Substitutions in an antibody Fv modelled against a rubredoxin-like protein

The target was a bacterial rubredoxin-like domain-containing protein, possibly a single domain of a longer chain. The site comprised a short strand, the loop following it, and nearby residues including the amino terminus. All structures and binding outcomes described here were computed rather than measured.

Target sequence: MKNYQCSKCGTALQSDKTPSAFNCPKGGHHQWTDLGEVGPNNYQCKKCGLLLKSKNTPSAFNCPSGGHHQWTKL

Starting antibody Fv: VH: EVQLVQSGAEVKKPGASVKVSCKASGYTFTDYGMHWVRQAPGQGLEWIGGIDIEDNTIVYRRKFQGRVTMTADTSTSTVYMELSSLRSEDTAVYYCARDPKKRRFDVWGQGTLVTVSS VL: DVQVTQSPSSLSASVGDRVTITCRSSQSLLYDDGKTYLSWYLHKPGKAPQLLIYEVSNRASGVPDRFSGSGSGTDFTLTISSLQPEDFATYYCMQGFTYPLTFGQGTKVEIK

Backbone model:
């Protein structure tokens, strides 16, 4: 189980598989980023505001607000 | 006949957690998604999140992220929603709703009243 | 997020009346697959919601033909051609175009 986020539209979800790329609300295909394994710890990105449950500090790549995520453990 | 049967009403104190079950019957459980929708007193319907049972894809509404966990047990055809750090504003009737993977809700459970009071 | 707004918030009508309810979305609900992801639900106190209309105009199984849906793009209408006693309820539109899935605020149809 991994956390994913589309770098275009910011949609976040959890899945055992890379999510479908079809039908991004920003047009075209989603650009999914694997943010790492789901787990008990709460993290929030200071840039895009995404709150997720993760095992470790999530990946910093491809923040929808540009550049890298800035994760804070809550 | 297609049915979604939810667990019974719950009374909780602020800060506690609640876990509501939704048992499905009468259809191929893995062919459909399951979503949770709530209605607080005097309010409209509010989507909480959903799960695609086949590939275990889960999406939560942002305001519930960090407090909600949805799981599915294919051996019992049951979906669970757990909501933690309960507040009085979480008092609502909680519904499970089946999605034919077309982002609409064709069958609904009977609802579960969750009351959060001090 | 995509918002949907219903009008009116409530109305009073008599049995036999024609009723129209509108739903407006903050952006087009037309998807790349050629489908428009708007659905309508009926909700009575103490009961589960019931799907009436999906993809703008398709009646769900078992829904009487007095219920019809129309619209395109951002503007949608639910019509009840001749209101029956069992139709007094609150009606919701919902967009399924993108997450989060969002409902309108509801339209309560009351007996006059």
């Amino acid at each position: 189980m991994k956390n994913y986020q589309c770098s275009k539209c910011g949609t976040a979800l959890q899945s055992d598989k890379t999510p479908s790329a079809f039908n991004c609300p920003k047009g075209g295909h989603h650009q999914w980023t694997d943010l790492g394994e789901v787990g008990p710890n709460n993290y929030q990105c200071k840039k895009c505001g995404l709150l997720l449950k993760s095992k470790n500090t999530p990946s910093a790549f491809n923040c929808p607000s540009g550049g890298h995520h800035q994760w804070t453990k809550l | 006949e297609v049915q979604l049967v939810q667990s019974g009403a719950e009374v909780k104190k602020p800060g506690a957690s609640v876990k509501v079950s939704c048992k499905a019957s009468g259809y191929t459980f893995t062919d459909y998604g399951m979503h949770w929708v709530r209605q607080a007193p005097g309010q409209g319907l509010e989507w909480i999140g959903g799960i695609d049972i086949e590939d275990n894809t889960i999406v939560y509404r942002r305001k519930f992220q960090g407090r909600v966990t949805m799981t599915a047990d294919t051996s019992t055809s049951t979906v669970y929603m757990e909501l933690s750090s309960l507040r009085s504003e979480d008092t609502a009737v909680y519904y499970c709703a089946r999605d034919p993977k077309k982002r609409r809700f064709d069958v609904w459970g009977q609802g579960t009243l969750v009351t959060v009071s001090s | 997020d995509v918002q949907v707004t219903q009008s009116p918030s409530s109305l009073s009508a008599s049995v036999g009346d024609r009723v129209t309810i509108t739903c407006r979305s903050s952006q087009s609900l037309l998807y790349d697959d050629g489908k428009t992801y708007l659905s309508w639900y009926l909700h009575k106190p103490g009961k589960a919601p019931q799907l009436l209309i999906y993809e703008v105009s398709n009646r769900a199984s078992g829904v009487p033909d007095r219920f019809s849906g129309s619209g395109s793009g951002t503007d949608f209408t639910l019509t009840i051609s001749s209101l029956q006693p069992e139709d007094f309820a609150t009606y919701y539109c919902m967009q399924g175009f993108t997450y989060p899935l969002t409902f309108g605020q509801g339209t309560k149809v009351e007996i006059k």

Heavy- and light-chain residues carry the prefixes H: and L:, target residues carry none, and numbering is sequential along each chain. In the starting model, CDR-H2 lay along the target strand, with a main-chain hydrogen bond between H:Ile58 and Gln14, while CDR-L1 and CDR-L3 met the loop at Asn23 and Pro25. Each variant was built from and compared with the reference, the best design up to that point.

Variant 1 combined L:D32F and L:T98V. In CDR-L1, L:Asp32 had only grazed Asn23 and Gly28, while L:Thr98 in CDR-L3 had rested against Pro25. The pair was predicted to be deleterious and was not kept. No reliable binding arrangement emerged, so the new contacts were unknown. Both substitutions replaced a polar side chain with a hydrophobic one, which may have suited this partly polar loop poorly, but their effects could not be separated.

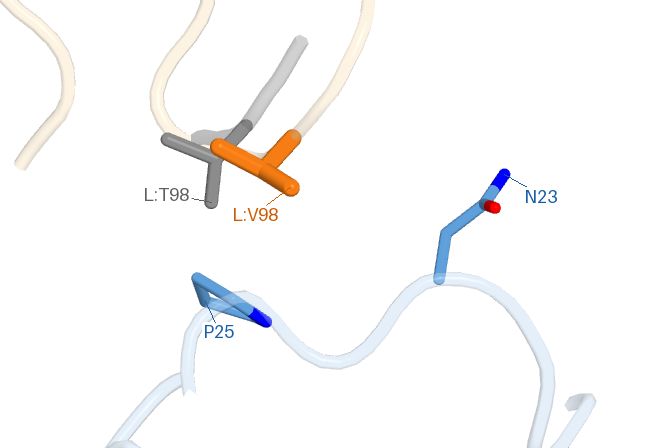
L:T98V is shown near Asn23 and Pro25, with the old side chain in gray, the new one in orange and target residues in blue. These views use one predicted model apiece and draw its polar contacts as dashes; the description keeps to bonds found in a majority of the models.

Variant 2 carried L:D32E and L:T98S, replacing the same aspartate near Asn23 and Gly28 and the same threonine against Pro25. Predicted affinity increased, and this variant became the reference. L:Glu32 made marginal contact with His29, and L:Ser98 stayed against Pro25. Glutamate preserves the charge with a longer reach, and serine preserves the hydroxyl while shedding a methyl group. Either may have improved the fit, although the contacts changed too little to explain the gain.

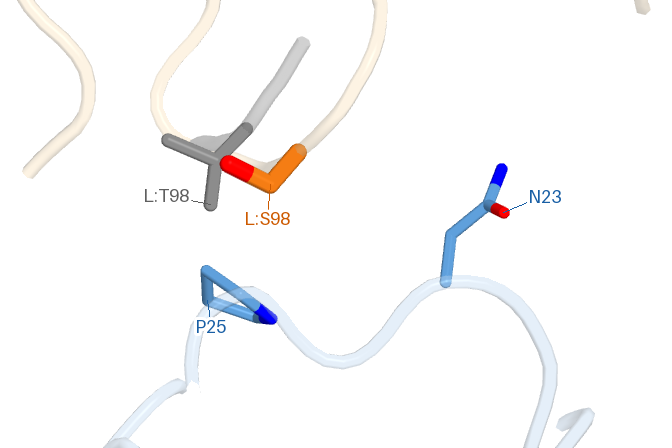
L:T98S is shown with Asn23 and Pro25.

Variant 3 introduced L:Q27F and L:D33N in CDR-L1. L:Gln27 had lightly touched Pro25, and L:Asp33 had made no consistent target contact. Predicted affinity decreased, and the reference was retained. L:Phe27 still only brushed Pro25, and L:Asn33 found no steady partner. A salt bridge appeared elsewhere, between H:Asp55 and Lys17, so the contacts did not account for the loss.

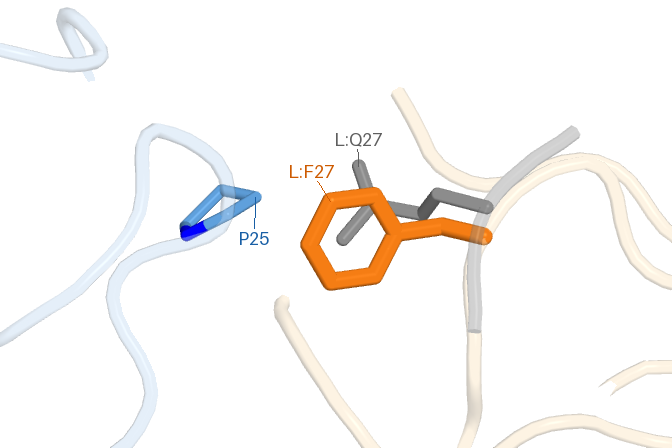
L:Q27F is shown with Pro25.

Variant 4 carried L:Q27F alone, again replacing the glutamine at the edge of Pro25. The substitution was predicted to be deleterious and was dropped. The complex could not be modelled with confidence, but the result showed that phenylalanine was unfavorable without L:D33N. A large aromatic ring at this peripheral position may have remained too exposed to compensate for the loss of a well-solvated amide.

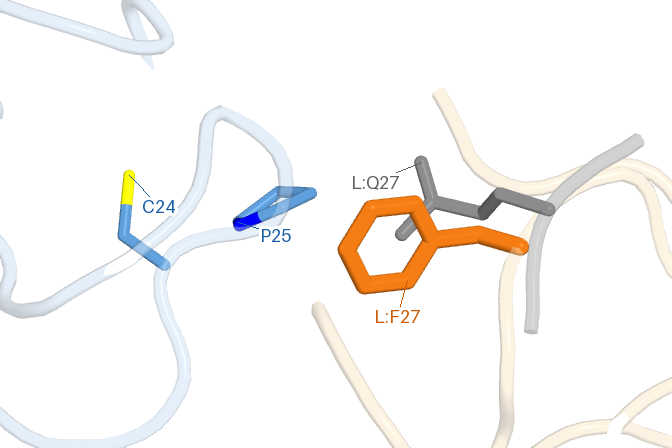
L:Q27F is shown with Cys24 and Pro25.

Variant 5 applied L:S98Q to the serine lying against Pro25. Predicted affinity decreased, and serine was kept. The model gave no dependable placement for the variant. Glutamine can form hydrogen bonds, as serine can, but holds its polar group much farther from the backbone and may have been too long for the space beside the proline.

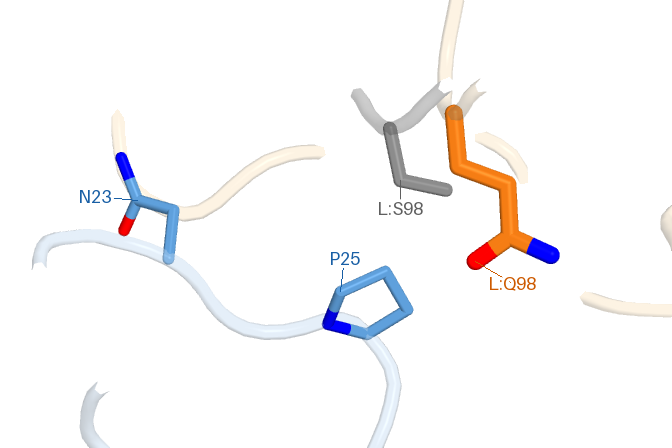
L:S98Q is shown with Asn23 and Pro25.

Variant 6 introduced H:T57H in CDR-H2. H:Thr57 had packed against Leu13 and Ser15 and formed a hydrogen bond to Ser15. The substitution was predicted to be strongly deleterious and was rejected. Its contacts could not be established. Threonine offers a hydroxyl and a methyl group in a compact side chain, a plausible match for neighboring serine and leucine residues, and the larger imidazole ring probably could not reproduce that fit.

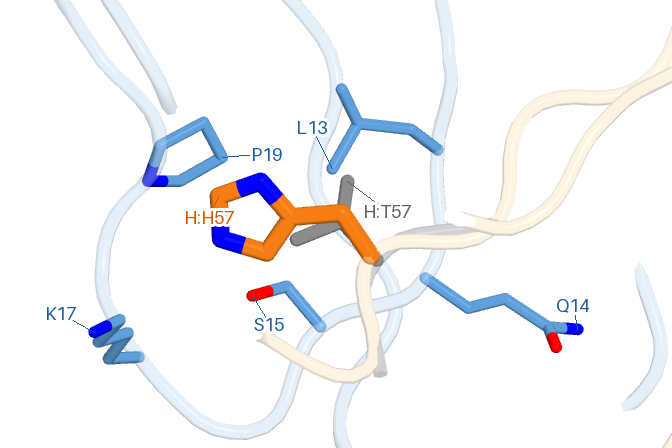
H:T57H is shown with Leu13, Gln14, Ser15, Lys17 and Pro19.

In variant 7, L:S98E replaced the serine against Pro25. Predicted affinity decreased, leaving the reference unchanged, and the binding geometry was uncertain. Because glutamate and the similarly sized, uncharged glutamine were both unfavorable, length was a likelier explanation than charge alone.

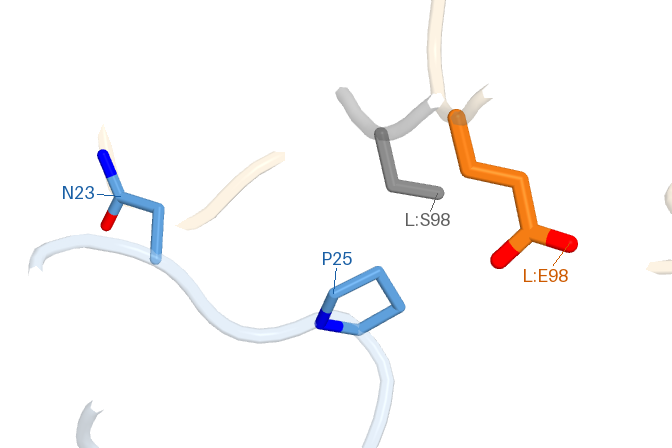
L:S98E is shown with Asn23 and Pro25.

Variant 8 paired H:T57N with L:Y31F. H:Thr57 had contacted Leu13 and hydrogen-bonded to Ser15, while L:Tyr31 in CDR-L1 had lain against Phe22 and Asn23 and hydrogen-bonded to the Asn23 backbone. Predicted affinity decreased sharply, and neither substitution was kept. No trustworthy complex was obtained. Asparagine lacks the methyl group of threonine, and phenylalanine lacks the hydroxyl of tyrosine, so contacts with the strand, the loop or both may have suffered.

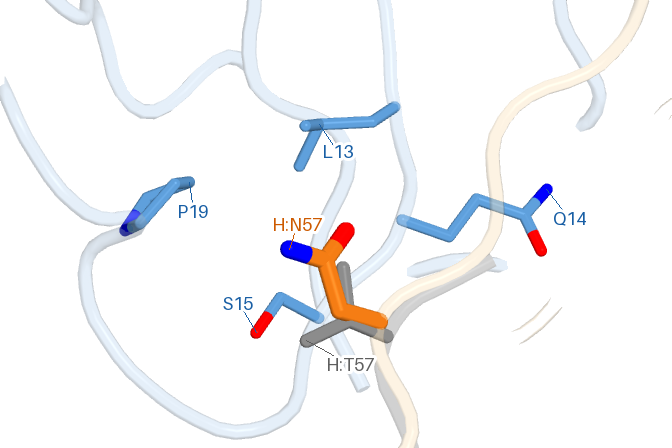
H:T57N is shown with Leu13, Gln14, Ser15 and Pro19.

Variant 9 carried L:S98I, at the serine in contact with Pro25. It was predicted to be strongly deleterious, and serine again remained. The new contacts were unresolved. Isoleucine adds branched bulk close to the backbone and has no polar group, which may explain why it cost more than the flexible glutamine and glutamate. Together these variants suggested a preference for a small, polar side chain.

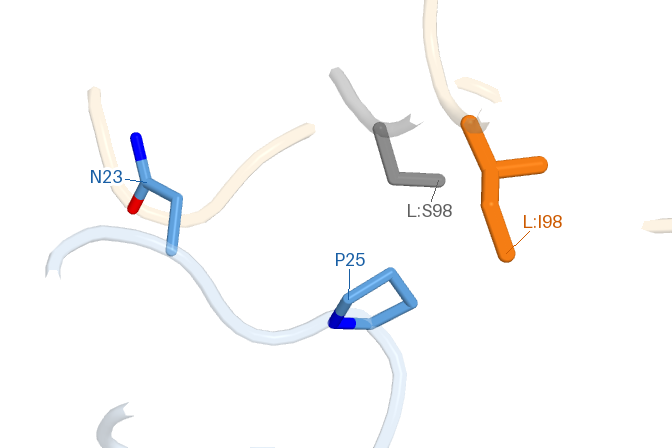
L:S98I is shown with Asn23 and Pro25.

Variant 10 introduced H:V59F in CDR-H2, where H:Val59 had packed against Leu13. Predicted affinity decreased, and valine was retained. The variant could not be positioned reliably on the target. Phenylalanine preserved the hydrophobic character, but its ring may have been too large next to the closely paired backbones of H:Ile58 and Gln14.

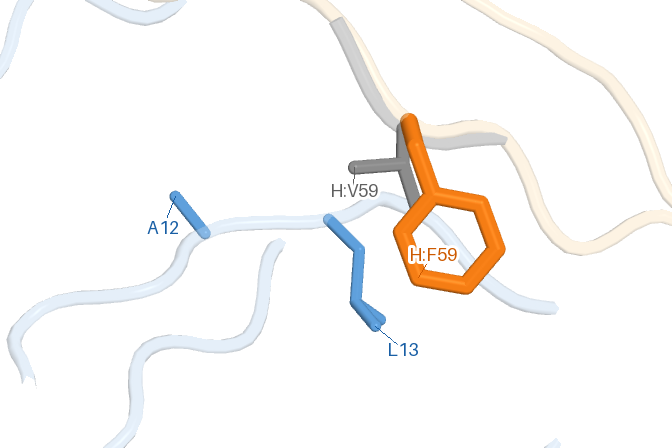
H:V59F is shown with Ala12 and Leu13.

In variant 11, H:V59D replaced the same valine against Leu13. This was predicted to be strongly deleterious and was discarded. No well-defined complex resulted. Aspartate is close to valine in size, so the likely cost was placing a charge against a hydrophobic leucine, where it would lose water without gaining a polar partner.

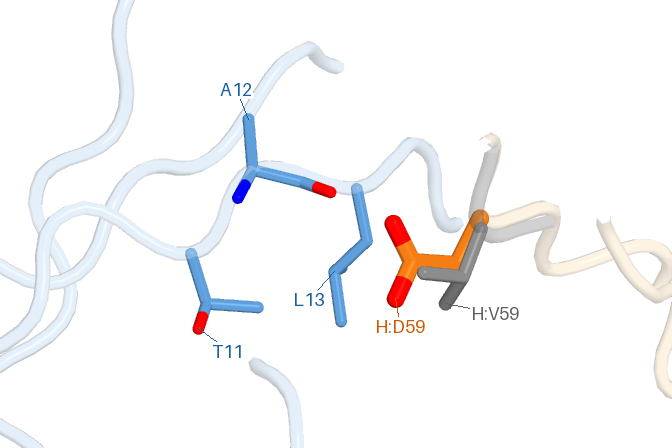
H:V59D is shown laid onto the earlier design's pose, with Thr11, Ala12 and Leu13.

Variant 12 combined L:Y31F and L:E32V. L:Tyr31 had contacted Phe22 and Asn23, with a hydrogen bond to the Asn23 backbone, and L:Glu32 had just reached His29. A large decrease in predicted affinity followed, and the reference stood. The structure was too uncertain to assign contacts. Stripping polar groups from adjacent positions probably left CDR-L1 less able to hydrogen-bond to the target loop. L:Y31F had now appeared in two strongly unfavorable variants, though in neither was it isolated.

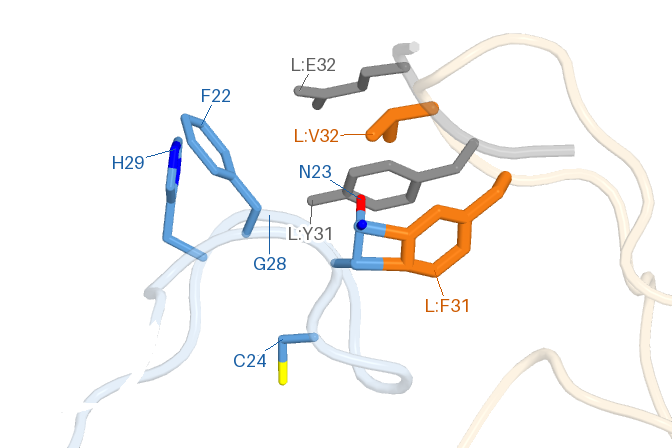
L:Y31F and L:E32V are shown with Phe22, Asn23, Cys24, Gly28 and His29.

Variant 13 carried L:L29Q, L:Y31D and L:D33N, all in CDR-L1. Neither L:Leu29 nor L:Asp33 had contacted the target consistently, whereas L:Tyr31 had packed against Phe22 and Asn23 and bonded to the Asn23 backbone. The combination was predicted to be beneficial and became the reference. L:Asp31 packed against Asn23 and hydrogen-bonded to it, L:Asn33 grazed Phe22, and L:Gln29 made no steady contact. The neighboring L:Glu32 gained a hydrogen bond to His29. An aromatic ring at L:31 was thus dispensable in this setting, and a short polar residue may have let the loops fit more closely, but no single substitution could be credited.

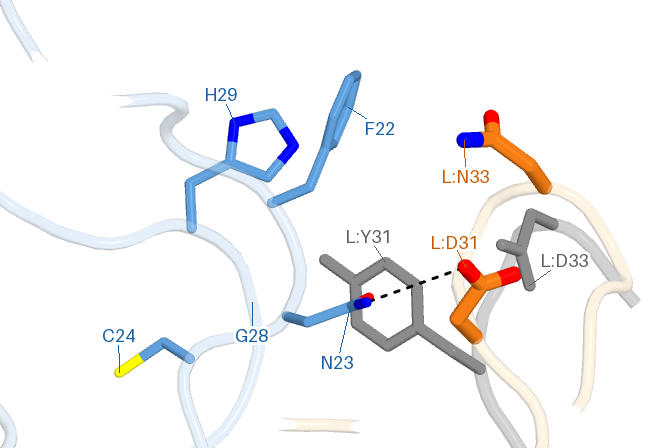
L:Y31D and L:D33N are shown with Phe22, Asn23, Cys24, Gly28 and His29.

Variant 14 combined H:D55F, H:I58L and L:D31L. In CDR-H2, H:Asp55 had formed a salt bridge with Lys17, and H:Ile58 had touched Met1 while pairing with the Gln14 backbone. L:Asp31 had hydrogen-bonded to Asn23. Predicted affinity decreased, and the substitutions were not carried forward. H:Leu58 preserved the isoleucine's contacts. H:Phe55 lay against Lys17 without the salt bridge, although its backbone bonded to Ser15 and Asp16, and L:Leu31 touched Asn23 without a hydrogen bond. L:Glu32 also lost its bond to His29, and L:Phe97 lost its packing and backbone bond with Asn23. These mostly polar losses probably outweighed the gains, which included a hydrogen bond from L:Asn33 to Asn23, but the share of each substitution was unknown.

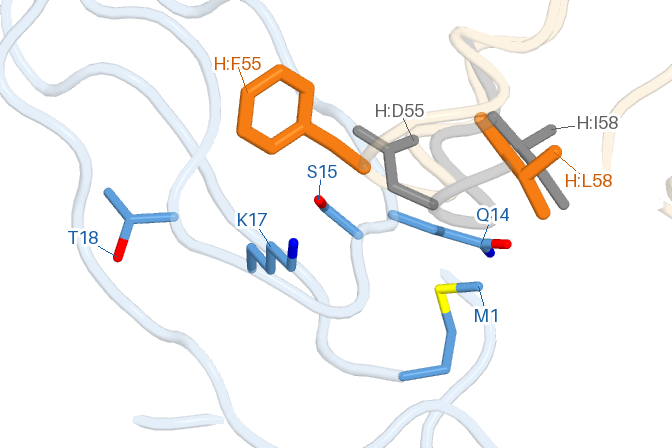
H:D55F and H:I58L are shown with Met1, Gln14, Ser15, Lys17 and Thr18.

Variant 15 introduced L:P100L in CDR-L3, where L:Pro100 had made no persistent contact with the target. Predicted affinity increased greatly, and the variant became the reference. L:Leu100 packed against Thr11. In addition, L:Glu32 gained backbone-mediated hydrogen bonds with Asn23, and L:Phe97 came to rest against Pro25. Leucine probably reached a surface that proline could not, and removing the proline's backbone constraint may have helped the light-chain loops settle onto the target.

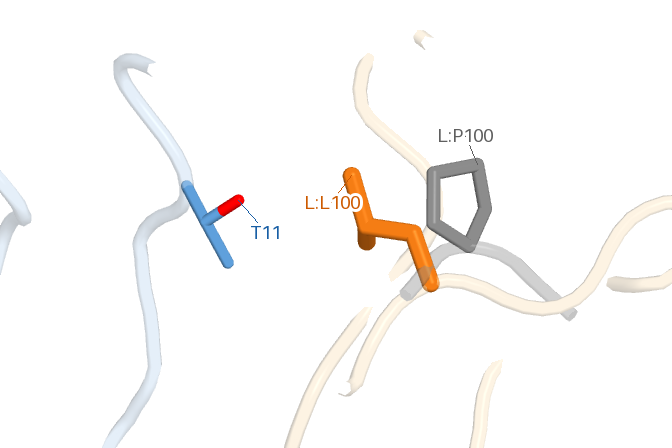
L:P100L is shown with Thr11.

Variant 15 was the best design overall, with a confidently modelled interface and a predicted affinity far above that of the start. It carried L:L29Q, L:Y31D, L:D32E, L:D33N, L:T98S and L:P100L, with the heavy chain unchanged.

Final antibody Fv: VH: EVQLVQSGAEVKKPGASVKVSCKASGYTFTDYGMHWVRQAPGQGLEWIGGIDIEDNTIVYRRKFQGRVTMTADTSTSTVYMELSSLRSEDTAVYYCARDPKKRRFDVWGQGTLVTVSS VL: DVQVTQSPSSLSASVGDRVTITCRSSQSQLDENGKTYLSWYLHKPGKAPQLLIYEVSNRASGVPDRFSGSGSGTDFTLTISSLQPEDFATYYCMQGFSYLLTFGQGTKVEIK

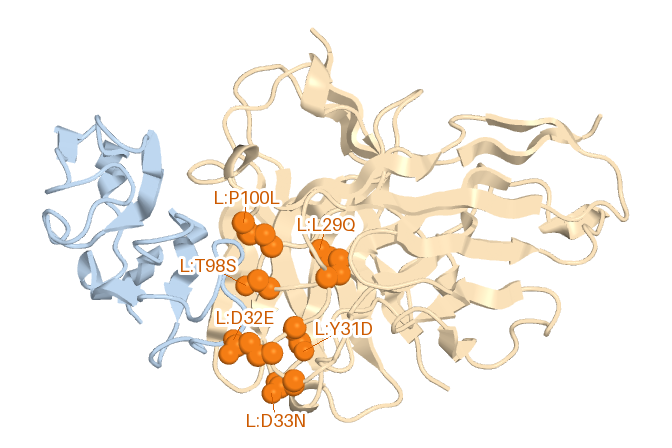
The whole final complex is shown with the target in pale blue, the binder in pale orange and the side chains that differ from the start as orange spheres.

Along the target strand, the predictions favored compact CDR-H2 residues: threonine at H:57 against Leu13 and Ser15, and a small hydrophobic residue at H:59 against Leu13. These flanked the backbone pairing of H:58 with Gln14, while an acidic residue at H:55 met Lys17. Leucine at L:100, reaching Thr11, was the only substitution predicted to be beneficial on its own. Beside it, L:Tyr99 contacted Leu13, Pro19, Trp32 and the Ser20 backbone, although it was never varied.

At the target loop, the predictions favored hydrogen-bonding side chains: aspartate at L:31 for Asn23 and glutamate at L:32 for His29, both supported only by combined substitutions. They also favored a small hydroxyl-bearing residue at L:98, where serine in the final model packed against Pro25 and bonded to His30 and the Asn23 backbone. They disfavored larger residues at L:98, histidine at H:57, aromatic bulk or negative charge at H:59, phenylalanine at L:27, and the combinations that made L:31 or L:32 purely hydrophobic.